# Reshaping a minibinder against a bacterial winged helix regulator

A tryptophan, set among phenylalanines and tyrosines on a helix, was the landmark of this site on a bacterial winged helix-turn-helix transcriptional regulator. A 73-residue minibinder lay against it. All structures here were computed, and every effect on binding is a prediction rather than a measurement.

Target sequence: MEELQRTEAQEEQLDRIFSALSDRTRRSILLAVSRKTCTVSELAEPHNMSLPAISKHLKILERAGLISKEKEGRIYRCNLKTEALSAATELIAYYKKFWESRFDALEAFMAGSDPDANAGAEAEAEAEAEDA

Starting binder: SLKEELRKMLRRFERIVEGRGGDVAAAALSLARRFLDRLEKISSDDPVAILVLASESHDDFSAIIDALERERQ

Folding the sequences together gives this model.
């Protein structure tokens, strides 16, 4: 299992990405931008959002380094940053470690608090008491 | 692959909650199976879609694990 040594700046960036993706609207926006370049208006329409409301989400995604906003004439276009692809690997590795620990605790909790598992699952351990 | 790593995570959660009693455990199993179905529809060449699904599952699993712990305490 690789364990990456990260600088403080890299840890802060992962935290921003994690936080940016904790919102379902921002997840939907990121997915849309991953398919093609989108205008701010094109992103606002499917979400039934005002331009100021969608712009707030876009700023959060931009600060997380997941998208860039480029002006073309009077239109702003949103692009997926190439760094978002490498961030996917880092963040999934982060989720994997988090969930491995959380699932270990959940398994122990469920086994300790499941009265039916204690009663039914140990029939083999009785060994039918044939020696007795 | 990223898809395989996420699949293993979702399958493990499914196994932990499968066959457990209670309405919350049944909901957790249904949730895990819906994420697994969604994952299989995503191309392994689409790391952003995999990341988005992983992030969504993180939120939902956190909430339902908390509910499992409350129910059994």
């Amino acid at each position: 299992m690789e364990e990456l040594q990260r600088t403080e700046a890299q840890e802060e960036q992962l935290d921003r990405i994690f936080s940016a993706l904790s919102d379902r609207t921002r997840r939907s926006i990121l997915l849309a931008v991953s398919r093609k370049t989108c205008t701010v208006s094109e992103l606002a329409e499917p979400h039934n959002m005002s331009l100021p409301a969608i712009s707030k989400h876009l700023k959060i995604l931009e600060r997380a380094g997941l998208i860039s906003k480029e002006k073309e004439g009077r239109i702003y276009r949103c692009n997926l940053k190439t760094e978002a692809l490498s961030a996917a690997t880092e963040l999934i590795a982060y989720y994997k470690k988090f969930w491995e620990s959380r699932f270990d605790a959940l398994e122990a909790f469920m086994a300790g608090s499941d009265p039916d598992a204690n009663a039914g699952a140990e029939a083999e351990a009785e060994a039918e008491a044939e020696d007795a | 692959s990223l898809k395989e790593e996420l699949r293993k995570m979702l399958r493990r959660f499914e196994r932990i909650v499968e066959g457990r009693g209670g309405d919350v455990a049944a909901a957790a199993l249904s949730l895990a199976r819906r994420f697994l179905d969604r994952l299989e529809k995503i191309s392994s060449d689409d790391p952003v879609a995999i990341l988005v699904l992983a992030s969504e599952s993180h939120d939902d699993f956190s909430a339902i694990i908390d509910a499992l712990e409350r129910e059994r305490q």

The binder's first and third helices flanked that tryptophan, W99, and the third also reached target L21, L30 and L31. Each round was compared with the baseline, the best design so far. Swaps always refer to the binder, and their contact partners to the target.

## Round 1: S55D

S55D was predicted to be detrimental to binding. In the third helix, serine had hydrogen-bonded to target Y95 and the backbone of L21. Aspartate kept the Y95 bond and paired with R27 but lost the backbone bond. A charge was probably costly in this hydrophobic setting.

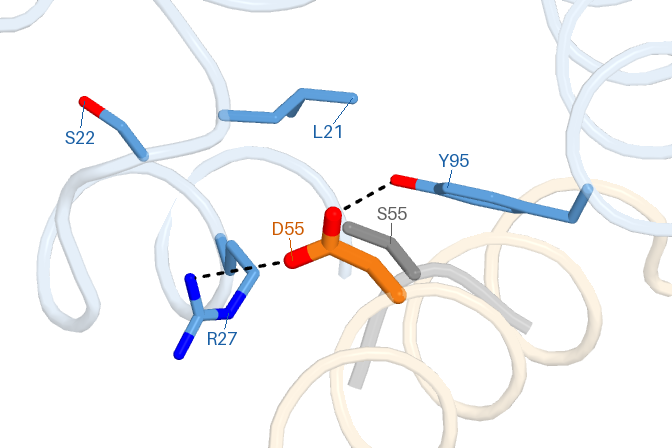
S55D beside target L21, S22, R27 and Y95, with the old side chain gray, the new one orange and the target blue. Only one of the repeated predictions is pictured each time, with dashes for its possible hydrogen bonds; some don't hold up in repeat predictions, and the text doesn't count them.

## Round 2: E5Y/F13W/H58M

The prediction for E5Y/F13W/H58M was a regression from the baseline. In the first helix, Y5 forfeited a salt bridge to target K96, and W13 traded L106 for W99. In the third, M58 still filled the target's aromatic cluster but lacked histidine's hydrogen bond to W99. Any of these could have contributed.

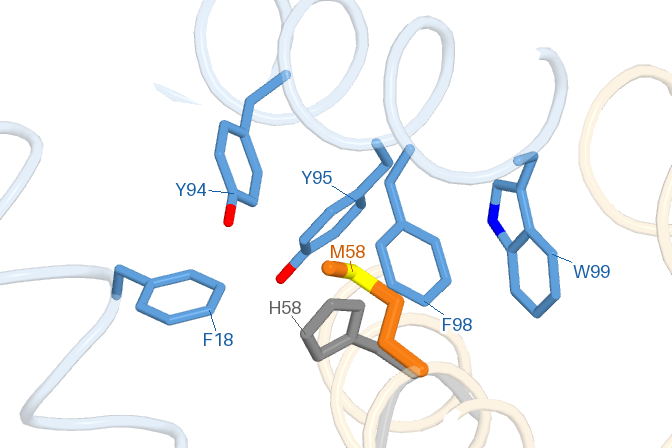
H58M among target F18, Y94, Y95, F98 and W99.

## Round 3: E5Y/D46W

With E5Y/D46W, the binder was expected to be far weaker. Both swaps removed acids: E5 had paired with target K96, and D46, in a loop, with R35. The variant could not be placed reliably, so its new contacts were unknown.

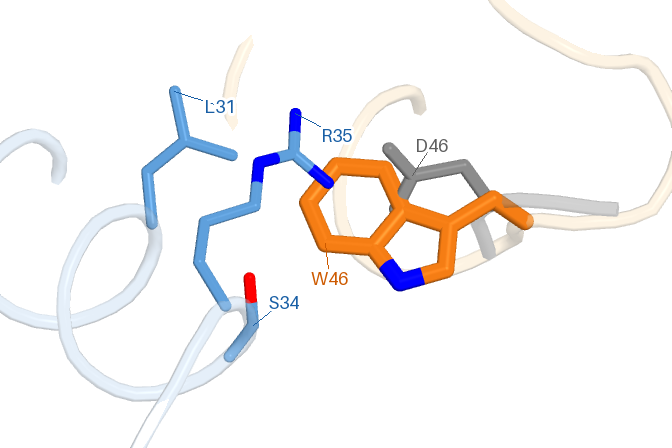
D46W, overlaid on the earlier pose, near target L31, S34 and R35.

## Round 4: F61M

F61M was predicted to benefit binding. This third-helix phenylalanine had rested on target F103, whereas methionine reached W99 too, perhaps because a flexible chain fitted between the rings more easily. Binder E69 also gained a salt bridge to R102. The variant became the baseline.

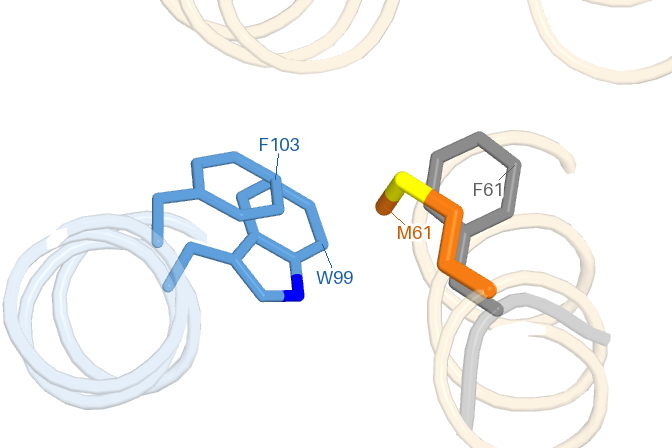
F61M against target W99 and F103.

## Round 5: D59L/R72G

D59L/R72G brought no clear change in predicted binding and was not kept. In the third helix, L59 exchanged a salt bridge to target R27 for contact with S22. G72 gave up arginine's contacts with M110, S113 and D114 and only grazed F109. The effects were either small or offsetting.

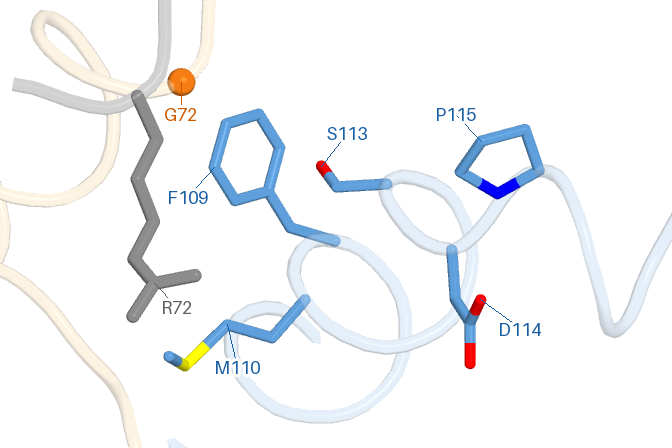
R72G near target F109, M110, S113, D114 and P115.

## Round 6: R20K/P47L

Carrying R20K/P47L, the binder was expected to bind much like the baseline, which stayed. The loop lysine retained target M110 but lost arginine's salt bridge to D114, suggesting that this pair mattered little. In the third helix, L47 merely brushed L85 and A88, as proline had.

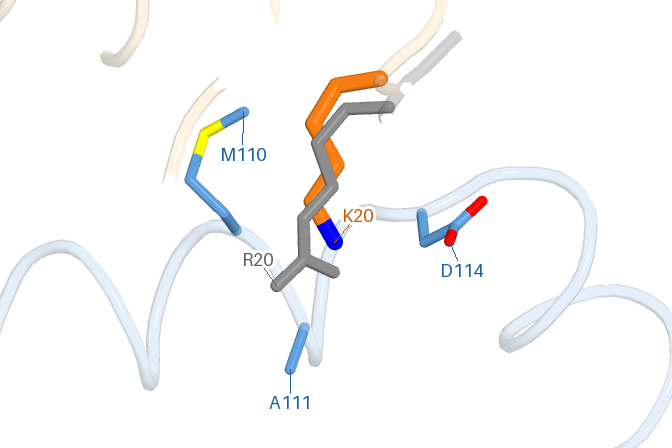
R20K near target M110, A111 and D114.

## Round 7: E5F/G19L/R72E

E5F/G19L/R72E was predicted to harm binding severely. F5 lay against target I92 and K96 without the salt bridge, and loop residue L19 scarcely reached M110. E72 retained only F109 and put an acid where arginine had paired with D114. Since glycine had been tolerated there, repulsion or the other swaps seemed likelier causes than losing arginine.

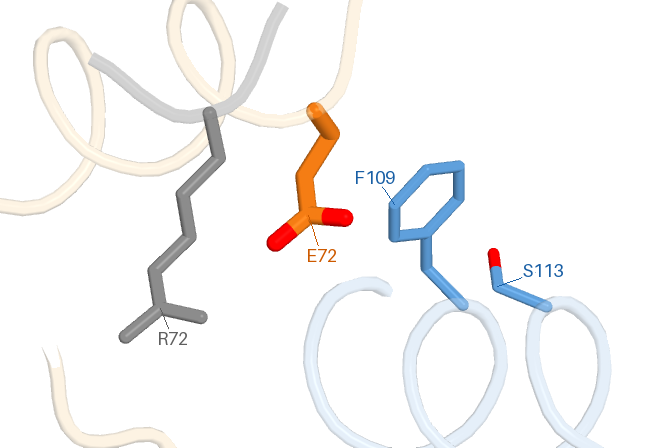
R72E near target F109 and S113, with the old binder overlaid on the new pose.

## Round 8: L2P

L2P left predicted binding essentially unchanged and was set aside. Leucine had touched target A88, T89 and I92, while proline touched only T89. This tip of the first helix apparently contributed little, and proline is usually tolerated where a helix begins.

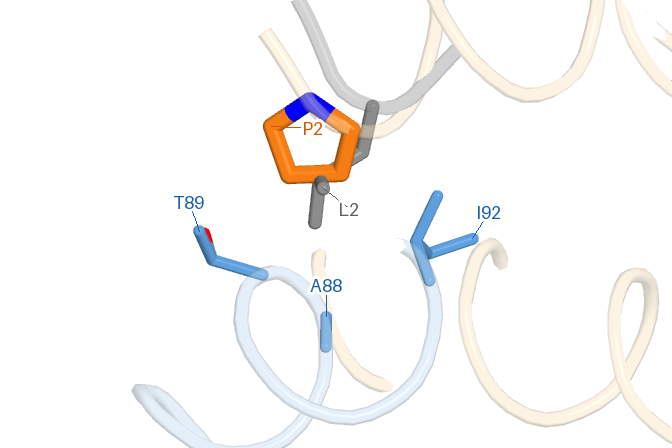
L2P beside target A88, T89 and I92.

## Round 9: A49F/H58N/E69Q

A49F/H58N/E69Q gave a weaker predicted binder. All lay in the third helix. F49 pressed on target L31, which alanine had only skimmed, and Q69 lost the R102 salt bridge. N58 hydrogen-bonded to W99 but no longer reached F18, perhaps being too small for the aromatic cluster. No single swap could be blamed.

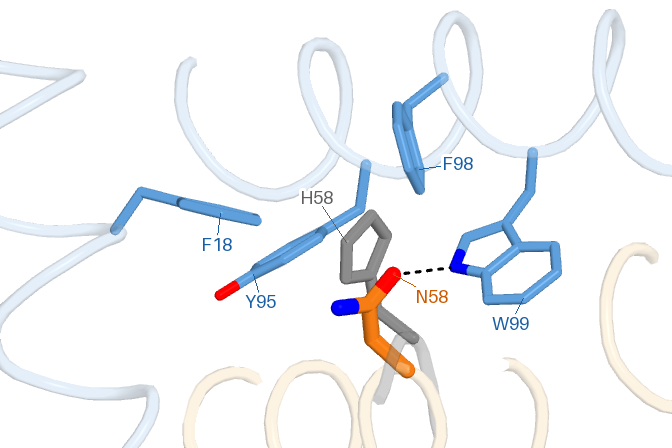
H58N among target F18, Y95, F98 and W99.

## Round 10: R12Y/D46E

R12Y/D46E was modeled as unfavorable for binding. In the first helix, Y12 stayed on target F103 but replaced arginine's salt bridges to D104 and E107 with hydrogen bonds. E46 preserved the pairing with R35. Losing a positive charge beside the target's acids was the likelier cause, though it was not isolated.

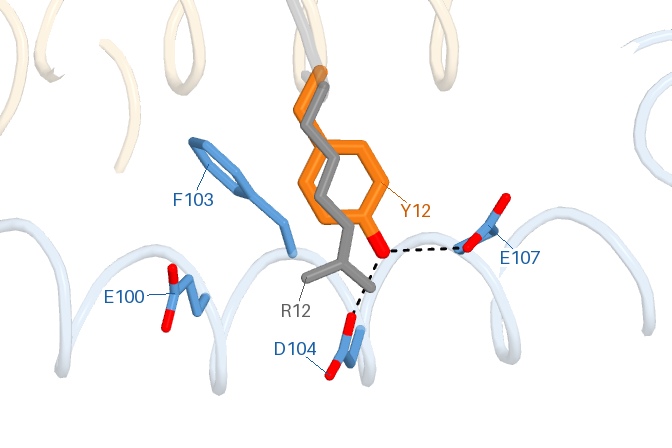
R12Y facing target E100, F103, D104 and E107.

## Round 11: V48I/L51M/S55T

V48I/L51M/S55T was a predicted improvement and became the baseline. Along the third helix, I48 added target A84 and L85 to valine's L30, S34 and L80. M51 kept leucine's partners, L21, A88 and L91. T55 retained the Y95 hydrogen bond and replaced the L21 backbone bond with packing. Aspartate had lost that bond too, so threonine's uncharged, fuller side chain may have compensated.

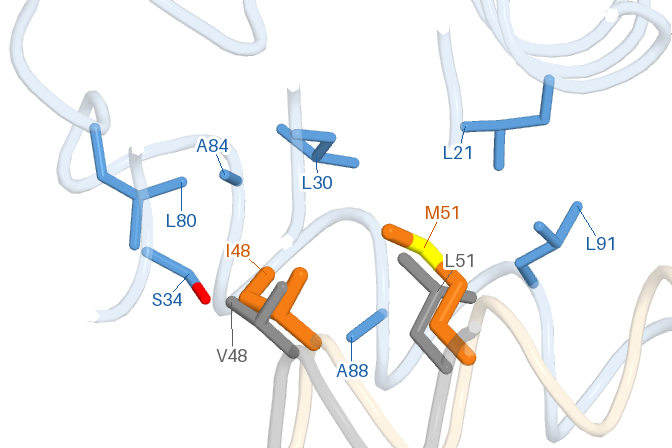
V48I and L51M against target L21, L30, S34, L80, A84, A88 and L91.

## Round 12: M9I/D59L

With M9I/D59L, the binder was expected to be stronger, and both swaps were carried forward. In the first helix, I9 added target Y95 and K96 to methionine's W99 and F103. L59 settled on F18 and S22, where aspartate by then had no steady partner. Both extended the packing around the aromatic cluster, although D59L had brought no net gain alongside R72G.

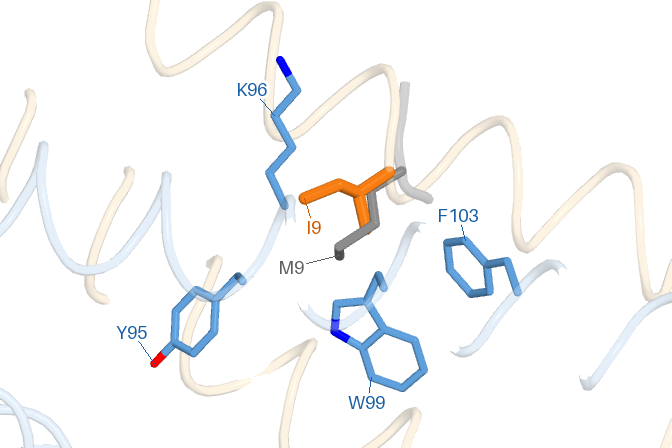
M9I against target Y95, K96, W99 and F103.

## Round 13: E69L

E69L was predicted to be neutral and was not adopted. Leucine kept contact with target F109 but could not form the R102 salt bridge. That pair thus seemed dispensable, making its loss a less likely explanation for round 9.

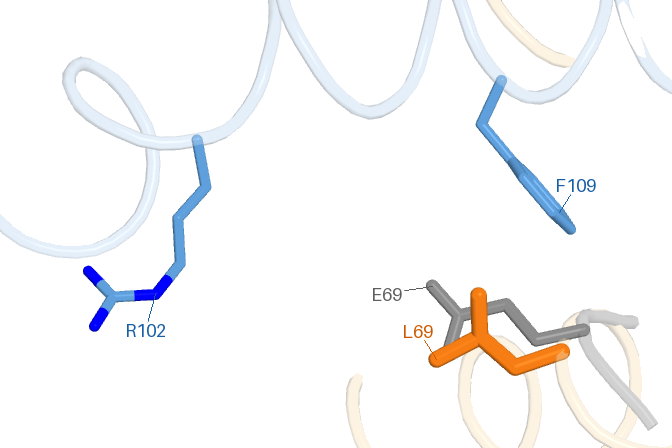
E69L beside target R102 and F109.

## Round 14: I48V

The reversion I48V made no appreciable difference to predicted binding, and isoleucine stayed. Valine held target L30, S34 and L80 while releasing A84 and L85. The extra reach evidently added little, pointing to L51M, S55T or both as the source of the gain in round 11.

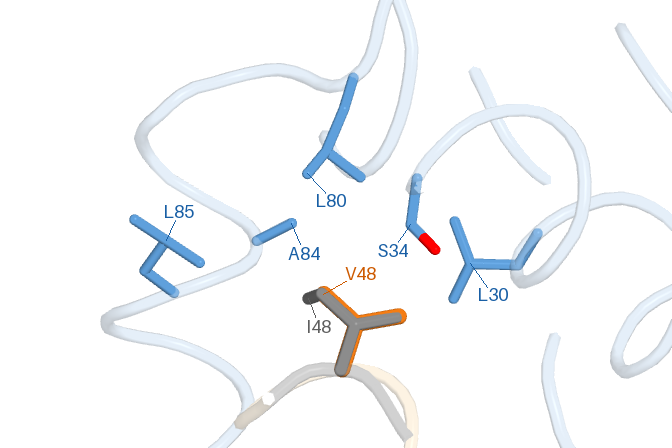
I48V near target L30, S34, L80, A84 and L85.

## Round 15: I9F/G19D/E56D

I9F/G19D/E56D produced a much weaker predicted binder. F9 kept target W99 and F103 but lost Y95 and K96. D19, like glycine, had no steady partner, and third-helix D56 gained a salt bridge to R27. A rigid ring may have fitted poorly at position 9, or replacing glycine may have strained the loop, as was also possible in round 7.

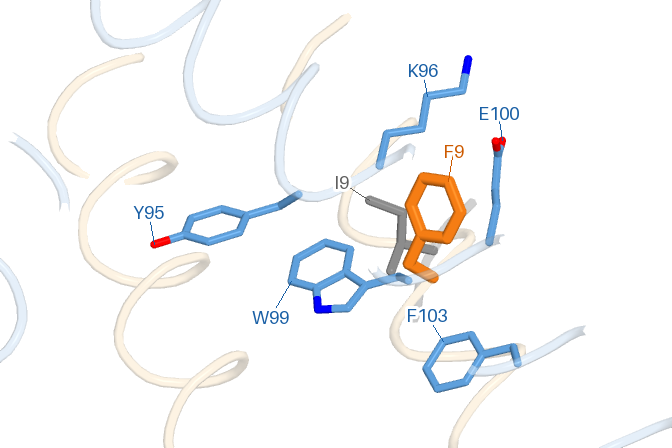
I9F among target Y95, K96, W99, E100 and F103.

## Round 16: A49F

A49F alone was predicted to be highly detrimental. Alanine had sat just within reach of target L31, and the variant yielded no trustworthy binding arrangement. The ring may have crowded this edge, although it had found room in round 9, with different companions and a milder loss. The contacts did not explain that difference.

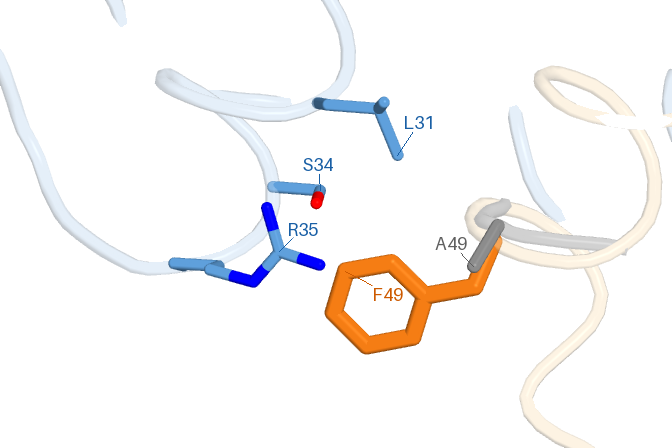
A49F, overlaid on the earlier pose, near target L31, S34 and R35.

## The resulting design

The best design came from round 12 and carried M9I/V48I/L51M/S55T/D59L/F61M. It was predicted to bind far better than the starting binder, with a confidently modeled interface.

Final binder: SLKEELRKILRRFERIVEGRGGDVAAAALSLARRFLDRLEKISSDDPIAIMVLATESHLDMSAIIDALERERQ

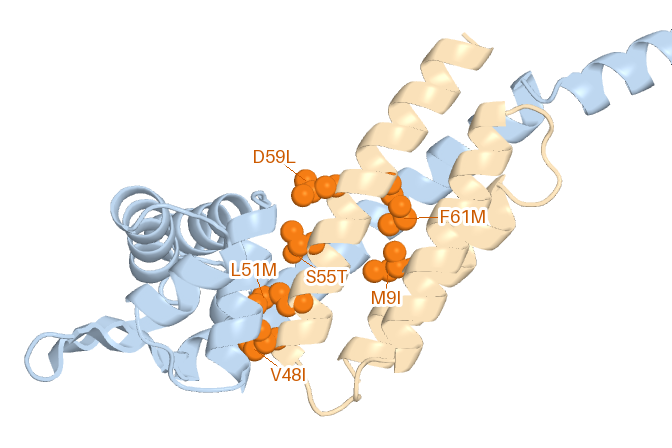
The final complex, with the target pale blue, the binder pale orange and the changed side chains as orange spheres.

## What this target asks of a binder

The predictions favored close hydrophobic packing around target F18, Y95, W99 and F103. Binder I9, L59 and M61 supplied it, alongside F13 and I16, while H58 combined ring packing with a hydrogen bond to W99. Toward target L21 and L30, they favored methionine at binder position 51 together with threonine at 55, and either valine or isoleucine at 48.

Designs also fared better when they kept binder E5 opposite K96, R12 opposite D104 and E107, D46 opposite R35, and glycine at 19, though none was tested alone. Binder positions 2, 20, 47 and 69 tolerated the changes tried.

The clearest things to avoid were aspartate at binder position 55 and phenylalanine at 49. Aromatic rings at 5, 9 and 46, and an acid at 72, were suspect on the weaker evidence of combined swaps.